Mutating a nanobody against a Vibrio Hpt domain

The surface this nanobody covers is built from helices of an Hpt domain-containing protein from Vibrio. One part is largely hydrophobic, lined with leucine, isoleucine, alanine and tyrosine, while the neighboring part carries histidine, serine and charged side chains.

Target sequence: MSNTEFPILDQNVVDQVVSDTGIEILPLLIDSYLDESKIRLGNIAQAVESKDGETLEFEVHTLGSTSLAIGVEALGRLSRQIEHLCLEGKHDEAFALYPQVSELAERSHSALQTLKQGL

Starting nanobody: QVQLVESGGGLVQAGGSLRLSCAASRRTSSIMSMAWFRQAPGKEREFVAKILWLGDITTYGDSVKGRFTISRDKGKNTVYLQMDSLKPEDTAVYYCAALDGLSLSVRPESFDYWGQGTQVTVSS

Folding the sequences together gives this model.
């Protein structure tokens, strides 16, 4: 996995979100992220299957933005890498990274569930 | 460059309804909340409504609570303000604002980006 250099969750970002919204809101934000990211991931899978680089670019941009905002660092960074490839017109390279996105998303979702349970 | 574009303003009779829209440019990748403010002539800018991008958590100003509804389009960087039971006191320029990050602040100085505004006029 090319993204093992970044943590699955960036605790500094999570702490900042708690500071800005309150700890009681965090479970709601996590649940919303899980629901939204599953939608994005489904659209990403479909875009890869149909070789739709434009849709892939949009969806990884969205997934990247929401991931980084809540502290899902590694998945957010991989999403940005794919977005960059799309913007450079390197769509086949972007498509080839999808299995890594799928695997990292599963780990990220599991980490978020664990975080929520410890609250 | 973030660009916010408001639309949907106009003239309406008291008791009527309007729906405002605010679209953010696609390149605004870090926007995680959007809000509406308003300013009547000779008055200070007043908070109207805010929505967080995650959880769809909403906050309303006391003067509009129960009459206005903020919502967003999950497929776009667009926020809406449904304004029902409009009163002459609701007459103002309505401004869209956006903030990078997940924050519950409703102070104008906490917002990073602002639109140019759209006029809403409620006649008696």
């Amino acid at each position: 996995m090319s993204n093992t250099e970044f943590p699955i969750l960036d605790q500094n970002v999570v702490d900042q979100v708690v500071s800005d919204t309150g700890i009681e809101i965090l479970p709601l934000l996590i649940d919303s992220y899980l629901d939204e990211s599953k939608i994005r991931l489904g659209n990403i899978a479909q875009a890869v299957e149909s070789k739709d680089g434009e849709t892939l670019e949009f969806e990884v941009h969205t997934l990247g933005s929401t991931s980084l905002a809540i502290g899902v660092e590694a998945l957010g960074r991989l999403s940005r890498q794919i977005e960059h490839l799309c913007l450079e017109g390197k769509h086949d390279e972007a498509f080839a990274l999808y299995p890594q996105v799928s695997e990292l998303a599963e780990r990220s979702h599991s980490a978020l569930q664990t975080l929520k349970q410890g609250l | 460059q973030v660009q916010l574009v408001e639309s949907g303003g106009g003239l309406v009779q008291a008791g009527g309804s309007l729906r405002l829209s605010c679209a953010a440019s696609r390149r605004t990748s870090s926007i995680m909340s959007m809000a509406w403010f308003r300013q009547a002539p000779g008055k200070e800018r007043e908070f109207v409504a805010k929505i967080l991008w995650l959880g769809d958590i909403t906050t309303y100003g006391d003067s509009v609570k129960g009459r206005f509804t903020i919502s967003r389009d999950k497929g776009k960087n667009t926020v809406y303000l449904q304004m029902d039971s409009l009163k002459p006191e609701d007459t103002a320029v309505y401004y869209c604002a956006a903030l990078d990050g997940l924050s519950l602040s409703v102070r104008p100085e906490s917002f990073d980006y602002w639109g140019q505004g759209t006029q809403v006029t409620v006649s008696s």

All structures and effects on binding described here are computed, and none has been tested by experiment. Each mutant is made from, and compared with, the best design so far, called the reference.

1. In the starting nanobody, G55 of CDR2 makes a backbone hydrogen bond to target S32. What happens when G55K puts a long, positively charged side chain there? Prediction: The mutant is expected to bind far more weakly. It has no reliable modeled pose, so contacts cannot explain the loss, but the loop may need glycine's small size or its unusual backbone freedom. G55 stays.

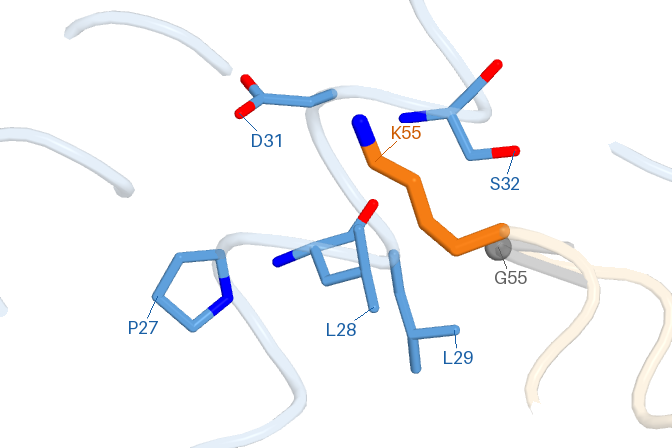
G55K is overlaid on the reference pose near target L28, L29 and S32, with the old side chain in gray, the new one in orange and target residues in blue. The close-ups each come from a single predicted structure, whose polar contacts are dashed; the text counts only contacts that most of the models share.

2. M32, in the binder's CDR1, rests against target A69. How does M32Q, a polar replacement of similar length, fare? Prediction: It outperforms the starting design in silico and becomes the reference. Q32 still meets A69, while binder L54 gains contact with target L29 and binder S103 with target D20. The G55 hydrogen bond is lost, as is a salt bridge from framework R72 to target E36. The benefit may therefore come from a resettling of the wider interface.

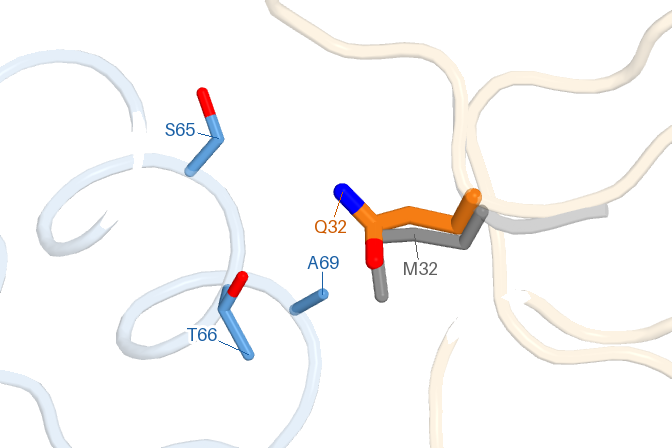
M32Q is shown beside target S65, T66 and A69.

3. Binder G55 now only grazes target S32. What does adding a single methyl group, G55A, do? Prediction: The mutation is predicted to weaken binding greatly and is not kept. A55 lies against target L28, and binder I57 trades L28 for target I25. Since even alanine is costly, crowding or a backbone shape suited to glycine is a plausible cause.

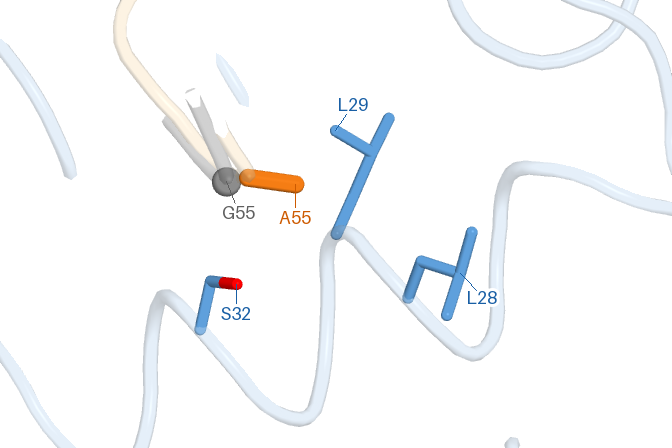
G55A appears with target L28, L29 and S32.

4. Binder S29 in CDR1 hydrogen-bonds to target H61. In CDR3, S103 touches target D20, while L104 shares a backbone hydrogen bond with D20 and leans on target T21. What follows from S29T/S103T/L104Q? Prediction: This mutant underperforms badly in silico, so the reference stands. T29 still bonds to H61, and Q104 keeps the backbone bond and adds one to the backbone of T21, but T103 hardly reaches the target. Binder I102's position, here still L102, gives up target A69 and I70 for V17. That lost hydrophobic packing may matter, although no single mutation can be blamed.

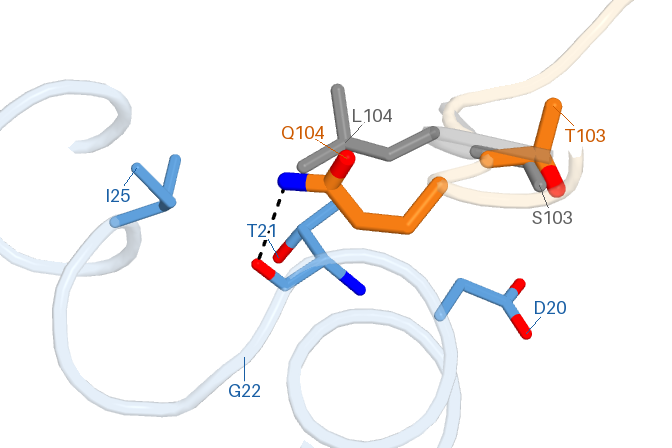
L104Q and S103T are drawn with target D20, T21, G22 and I25.

5. In the reference, L102 of CDR3 sits against target A69 and I70. Does it matter if L102I moves the side chain's branch closer to the backbone? Prediction: The mutant is predicted to bind more tightly and takes over as the reference. I102 retains both partners and also reaches target V17 and L29, although binder L54 loses touch with target T66. The two amino acids are isomers, so the gain probably reflects a closer fit to this hydrophobic patch.

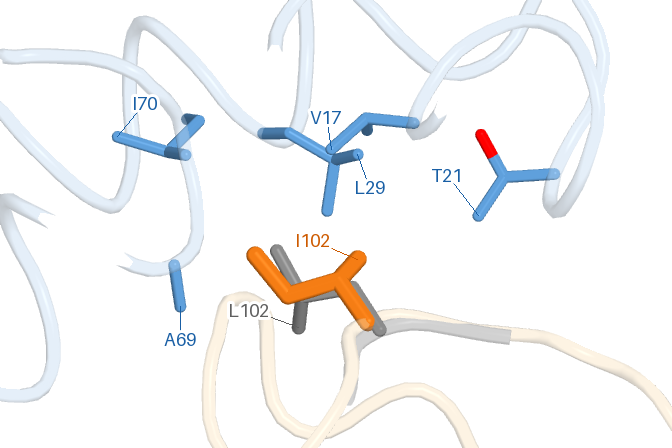
L102I is shown among target V17, T21, L29, A69 and I70.

6. L54 in CDR2 nestles against target L29, S32 and Y33. What is the effect of L54T, which is shorter and carries a hydroxyl? Prediction: A large drop in affinity is expected, and L54 is retained. The mutant cannot be placed on the target with confidence. Threonine presumably lacks the reach and nonpolar surface with which leucine covers this site.

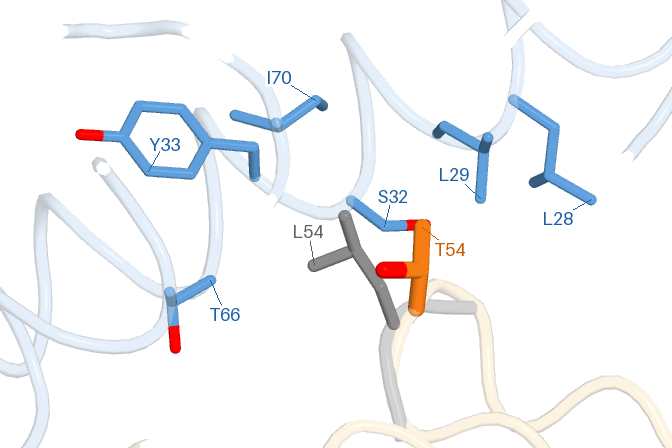
L54T is overlaid on the reference pose near target L29, S32, Y33 and I70.

7. Binder L104 contacts target T21 and bonds through its backbone to target D20. How does an aromatic ring, L104F, compare? Prediction: The mutant is predicted to bind much worse and is set aside. F104 touches target V17, D20, T21 and L29, but the nanobody shifts. New contacts form with target F58 and T66, while binder I102 loses V17 and L29 and binder Q32 loses target A69. The ring seems to compete for space that I102 already fills, gaining contacts at its neighbor's expense.

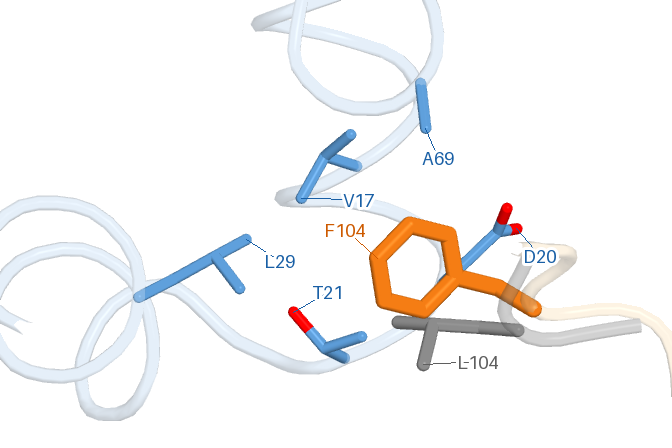
L104F is shown with target V17, D20, T21 and L29, with the reference overlaid on the mutant's pose.

8. Binder R27 in CDR1 forms a salt bridge with target E57. In CDR2, G55 skims target S32 and I57 rests on target L28. What does R27N/G55R/I57F bring? Prediction: The combination is expected to reduce affinity sharply, leaving the reference unchanged. No dependable pose emerges. The earlier glycine replacements make G55R a suspect, but removing the charge of R27 or enlarging I57 could also contribute.

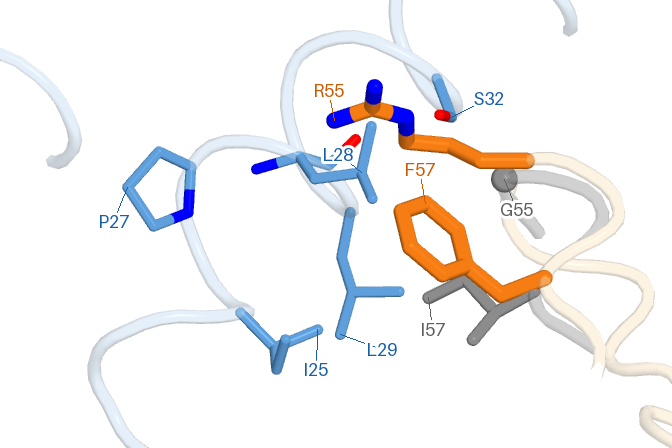
I57F and G55R are overlaid on the reference pose near target I25, L28, L29 and S32.

9. S30 in CDR1 makes only glancing contact with target H61 and S65. What if S30I supplies a larger, hydrophobic side chain? Prediction: The mutant underperforms the reference in silico and is dropped. I30 does press against target H61, T62 and S65. These are polar residues, however, and covering them without offering a hydrogen-bond partner may cost more than the packing returns.

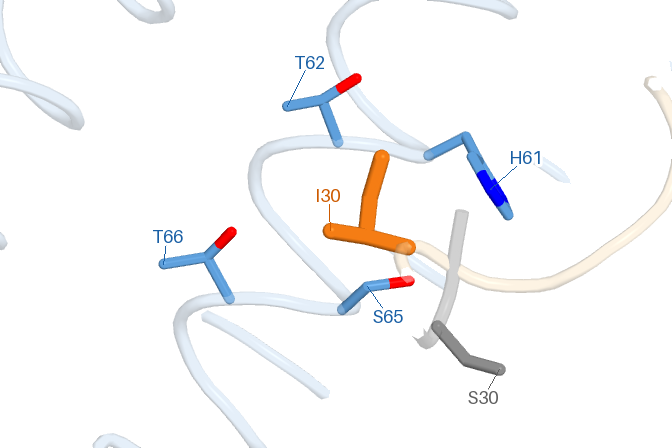
S30I appears beside target H61, T62, S65 and T66.

10. Take the same binder serine, still at the edge of target H61 and S65. What does a negative charge, S30D, do? Prediction: This mutation is predicted to strengthen binding, and it enters the reference. D30 hydrogen-bonds to S65 and forms a salt bridge with target R80, although binder I102 slips off target L29. Set beside S30I, the result suggests that this site rewards complementary charge and hydrogen bonding more than bulk.

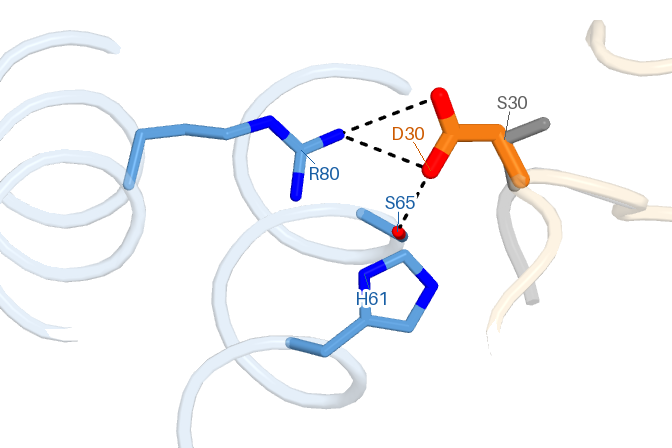
S30D is drawn with target H61, S65 and R80.

11. Binder L54 still lies against target L29, S32 and Y33. How does aspartate fare here, as L54D? Prediction: The mutant is predicted to bind far more weakly, so leucine stays. There is no trustworthy pose to inspect, but burying a charge against leucine and tyrosine is generally costly. Together with L54T, this points to a need for a sizable nonpolar side chain.

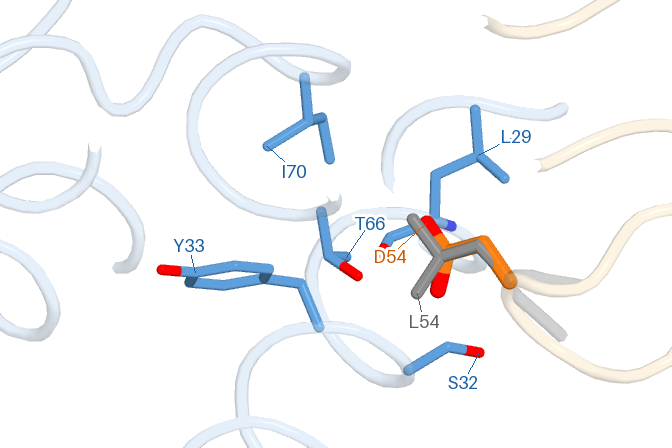
L54D is overlaid on the reference pose near target L29, S32, Y33 and I70.

12. T28 in CDR1 touches target H61 and makes a backbone hydrogen bond to it, whereas T58 in CDR2 and G101 in CDR3 have no lasting contact with the target. What comes of T28Y/T58I/G101K? Prediction: The trio is expected to enhance affinity, and all three mutations pass into the reference. Y28 hydrogen-bonds to target E57 and lies along E57, F58 and H61, and binder I102 regains target L29. Binder I58 and K101 make no steady contact. Tyrosine, with a ring for packing and a hydroxyl for bonding, suits this surface, but its contribution is not separated from the other two.

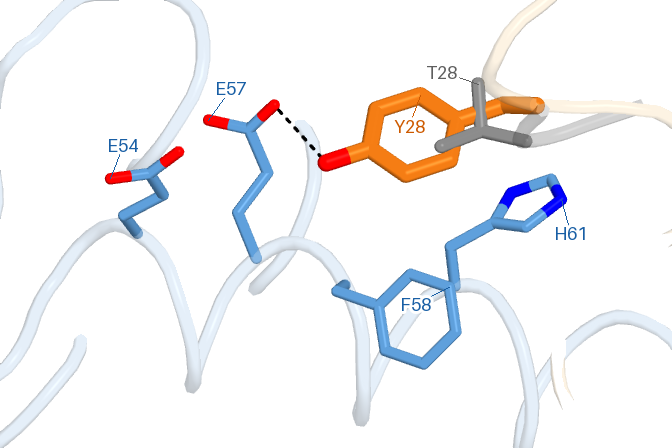
T28Y is shown with target E54, E57, F58 and H61.

13. Binder S29 makes a backbone hydrogen bond to target H61. What changes when S29D adds a charge? Prediction: Modeled binding is about the same, and the reference keeps serine. D29 preserves the bond, probably because a backbone interaction asks little of the side chain.

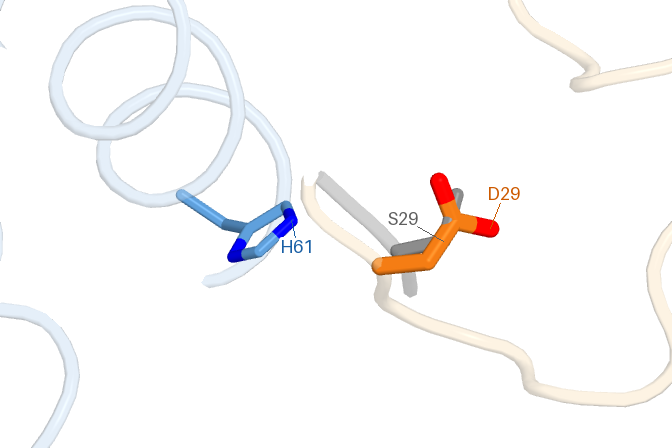
S29D appears next to target H61.

14. Starting again from binder S29 and its backbone bond to target H61, what about a neutral amide, S29N? Prediction: The mutant roughly matches the reference in silico and does not replace it. The same bond persists. Serine, aspartate and asparagine appear interchangeable here, in contrast to the choice of side chain at binder position 30 next door.

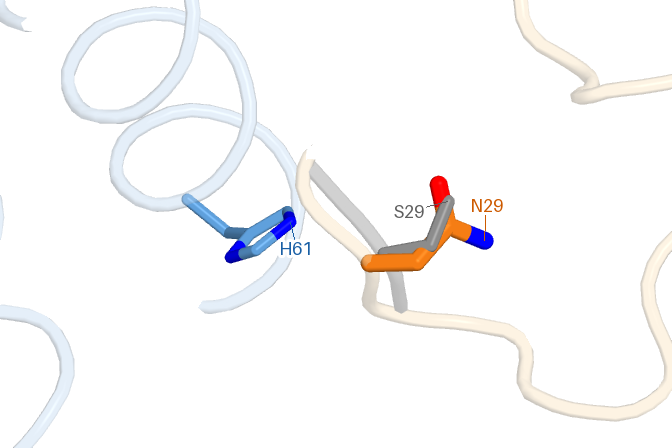
S29N is drawn beside target H61.

15. Binder G55 remains in faint contact with target S32. What results from a short acidic side chain, G55D? Prediction: Binding is predicted to weaken severely, and glycine is kept. D55 meets S32, and binder D30, L54 and I57 gain contacts with target H61, E36 and I25 respectively, while binder I102 loses target V17. These contacts do not readily explain so large a loss. Small, basic and acidic replacements all fare poorly, which suggests that the loop needs glycine itself.

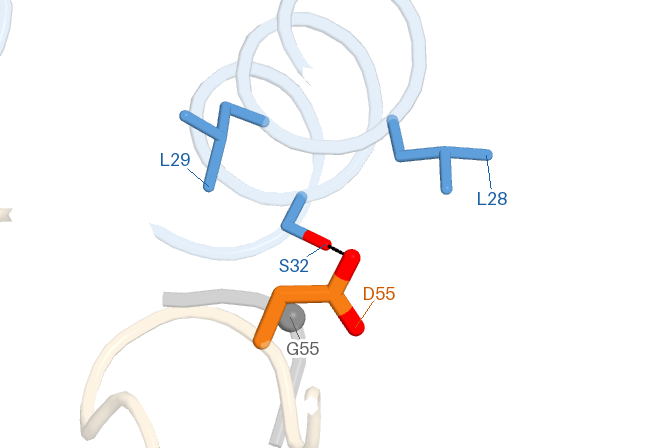
G55D is shown near target L28, L29 and S32.

The best design overall is mutant 12, which carries T28Y/S30D/M32Q/T58I/G101K/L102I and is predicted to bind far better than the starting nanobody, with a confidently modeled interface.

Final nanobody: QVQLVESGGGLVQAGGSLRLSCAASRRYSDIQSMAWFRQAPGKEREFVAKILWLGDIITYGDSVKGRFTISRDKGKNTVYLQMDSLKPEDTAVYYCAALDKISLSVRPESFDYWGQGTQVTVSS

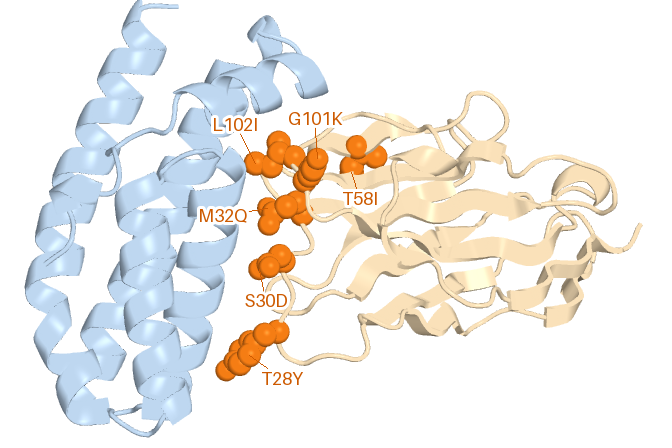
The final complex shows the target in pale blue and the binder in pale orange, with side chains that differ from the start as orange spheres.

What does this target want from a binder? On the hydrophobic part of its surface, the predictions favor closely fitting aliphatic side chains. Binder I102 covers target V17, L29, A69 and I70, binder L54 meets target L29, S32 and Y33, and binder I57 rests on target L28. Alongside them, binder S103 and L104 hold target D20 and T21 through packing and a backbone hydrogen bond.

On the polar part, the predictions favor matched partners in CDR1: aspartate at 30 for target S65 and R80, and glutamine at 32, which in the final model bonds to S65 while touching target A69. Binder Y28 spans target E57, F58 and H61, though it is tested only together with T58I and G101K. Binder position 29 reaches H61 through a backbone bond and accepts several small polar residues.

The predictions argue against replacing binder G55, putting a short polar or charged residue at 54, or placing phenylalanine at 104 or isoleucine at 30. Added contacts seem to help when their chemistry suits the local surface and the rest of the interface can accommodate them.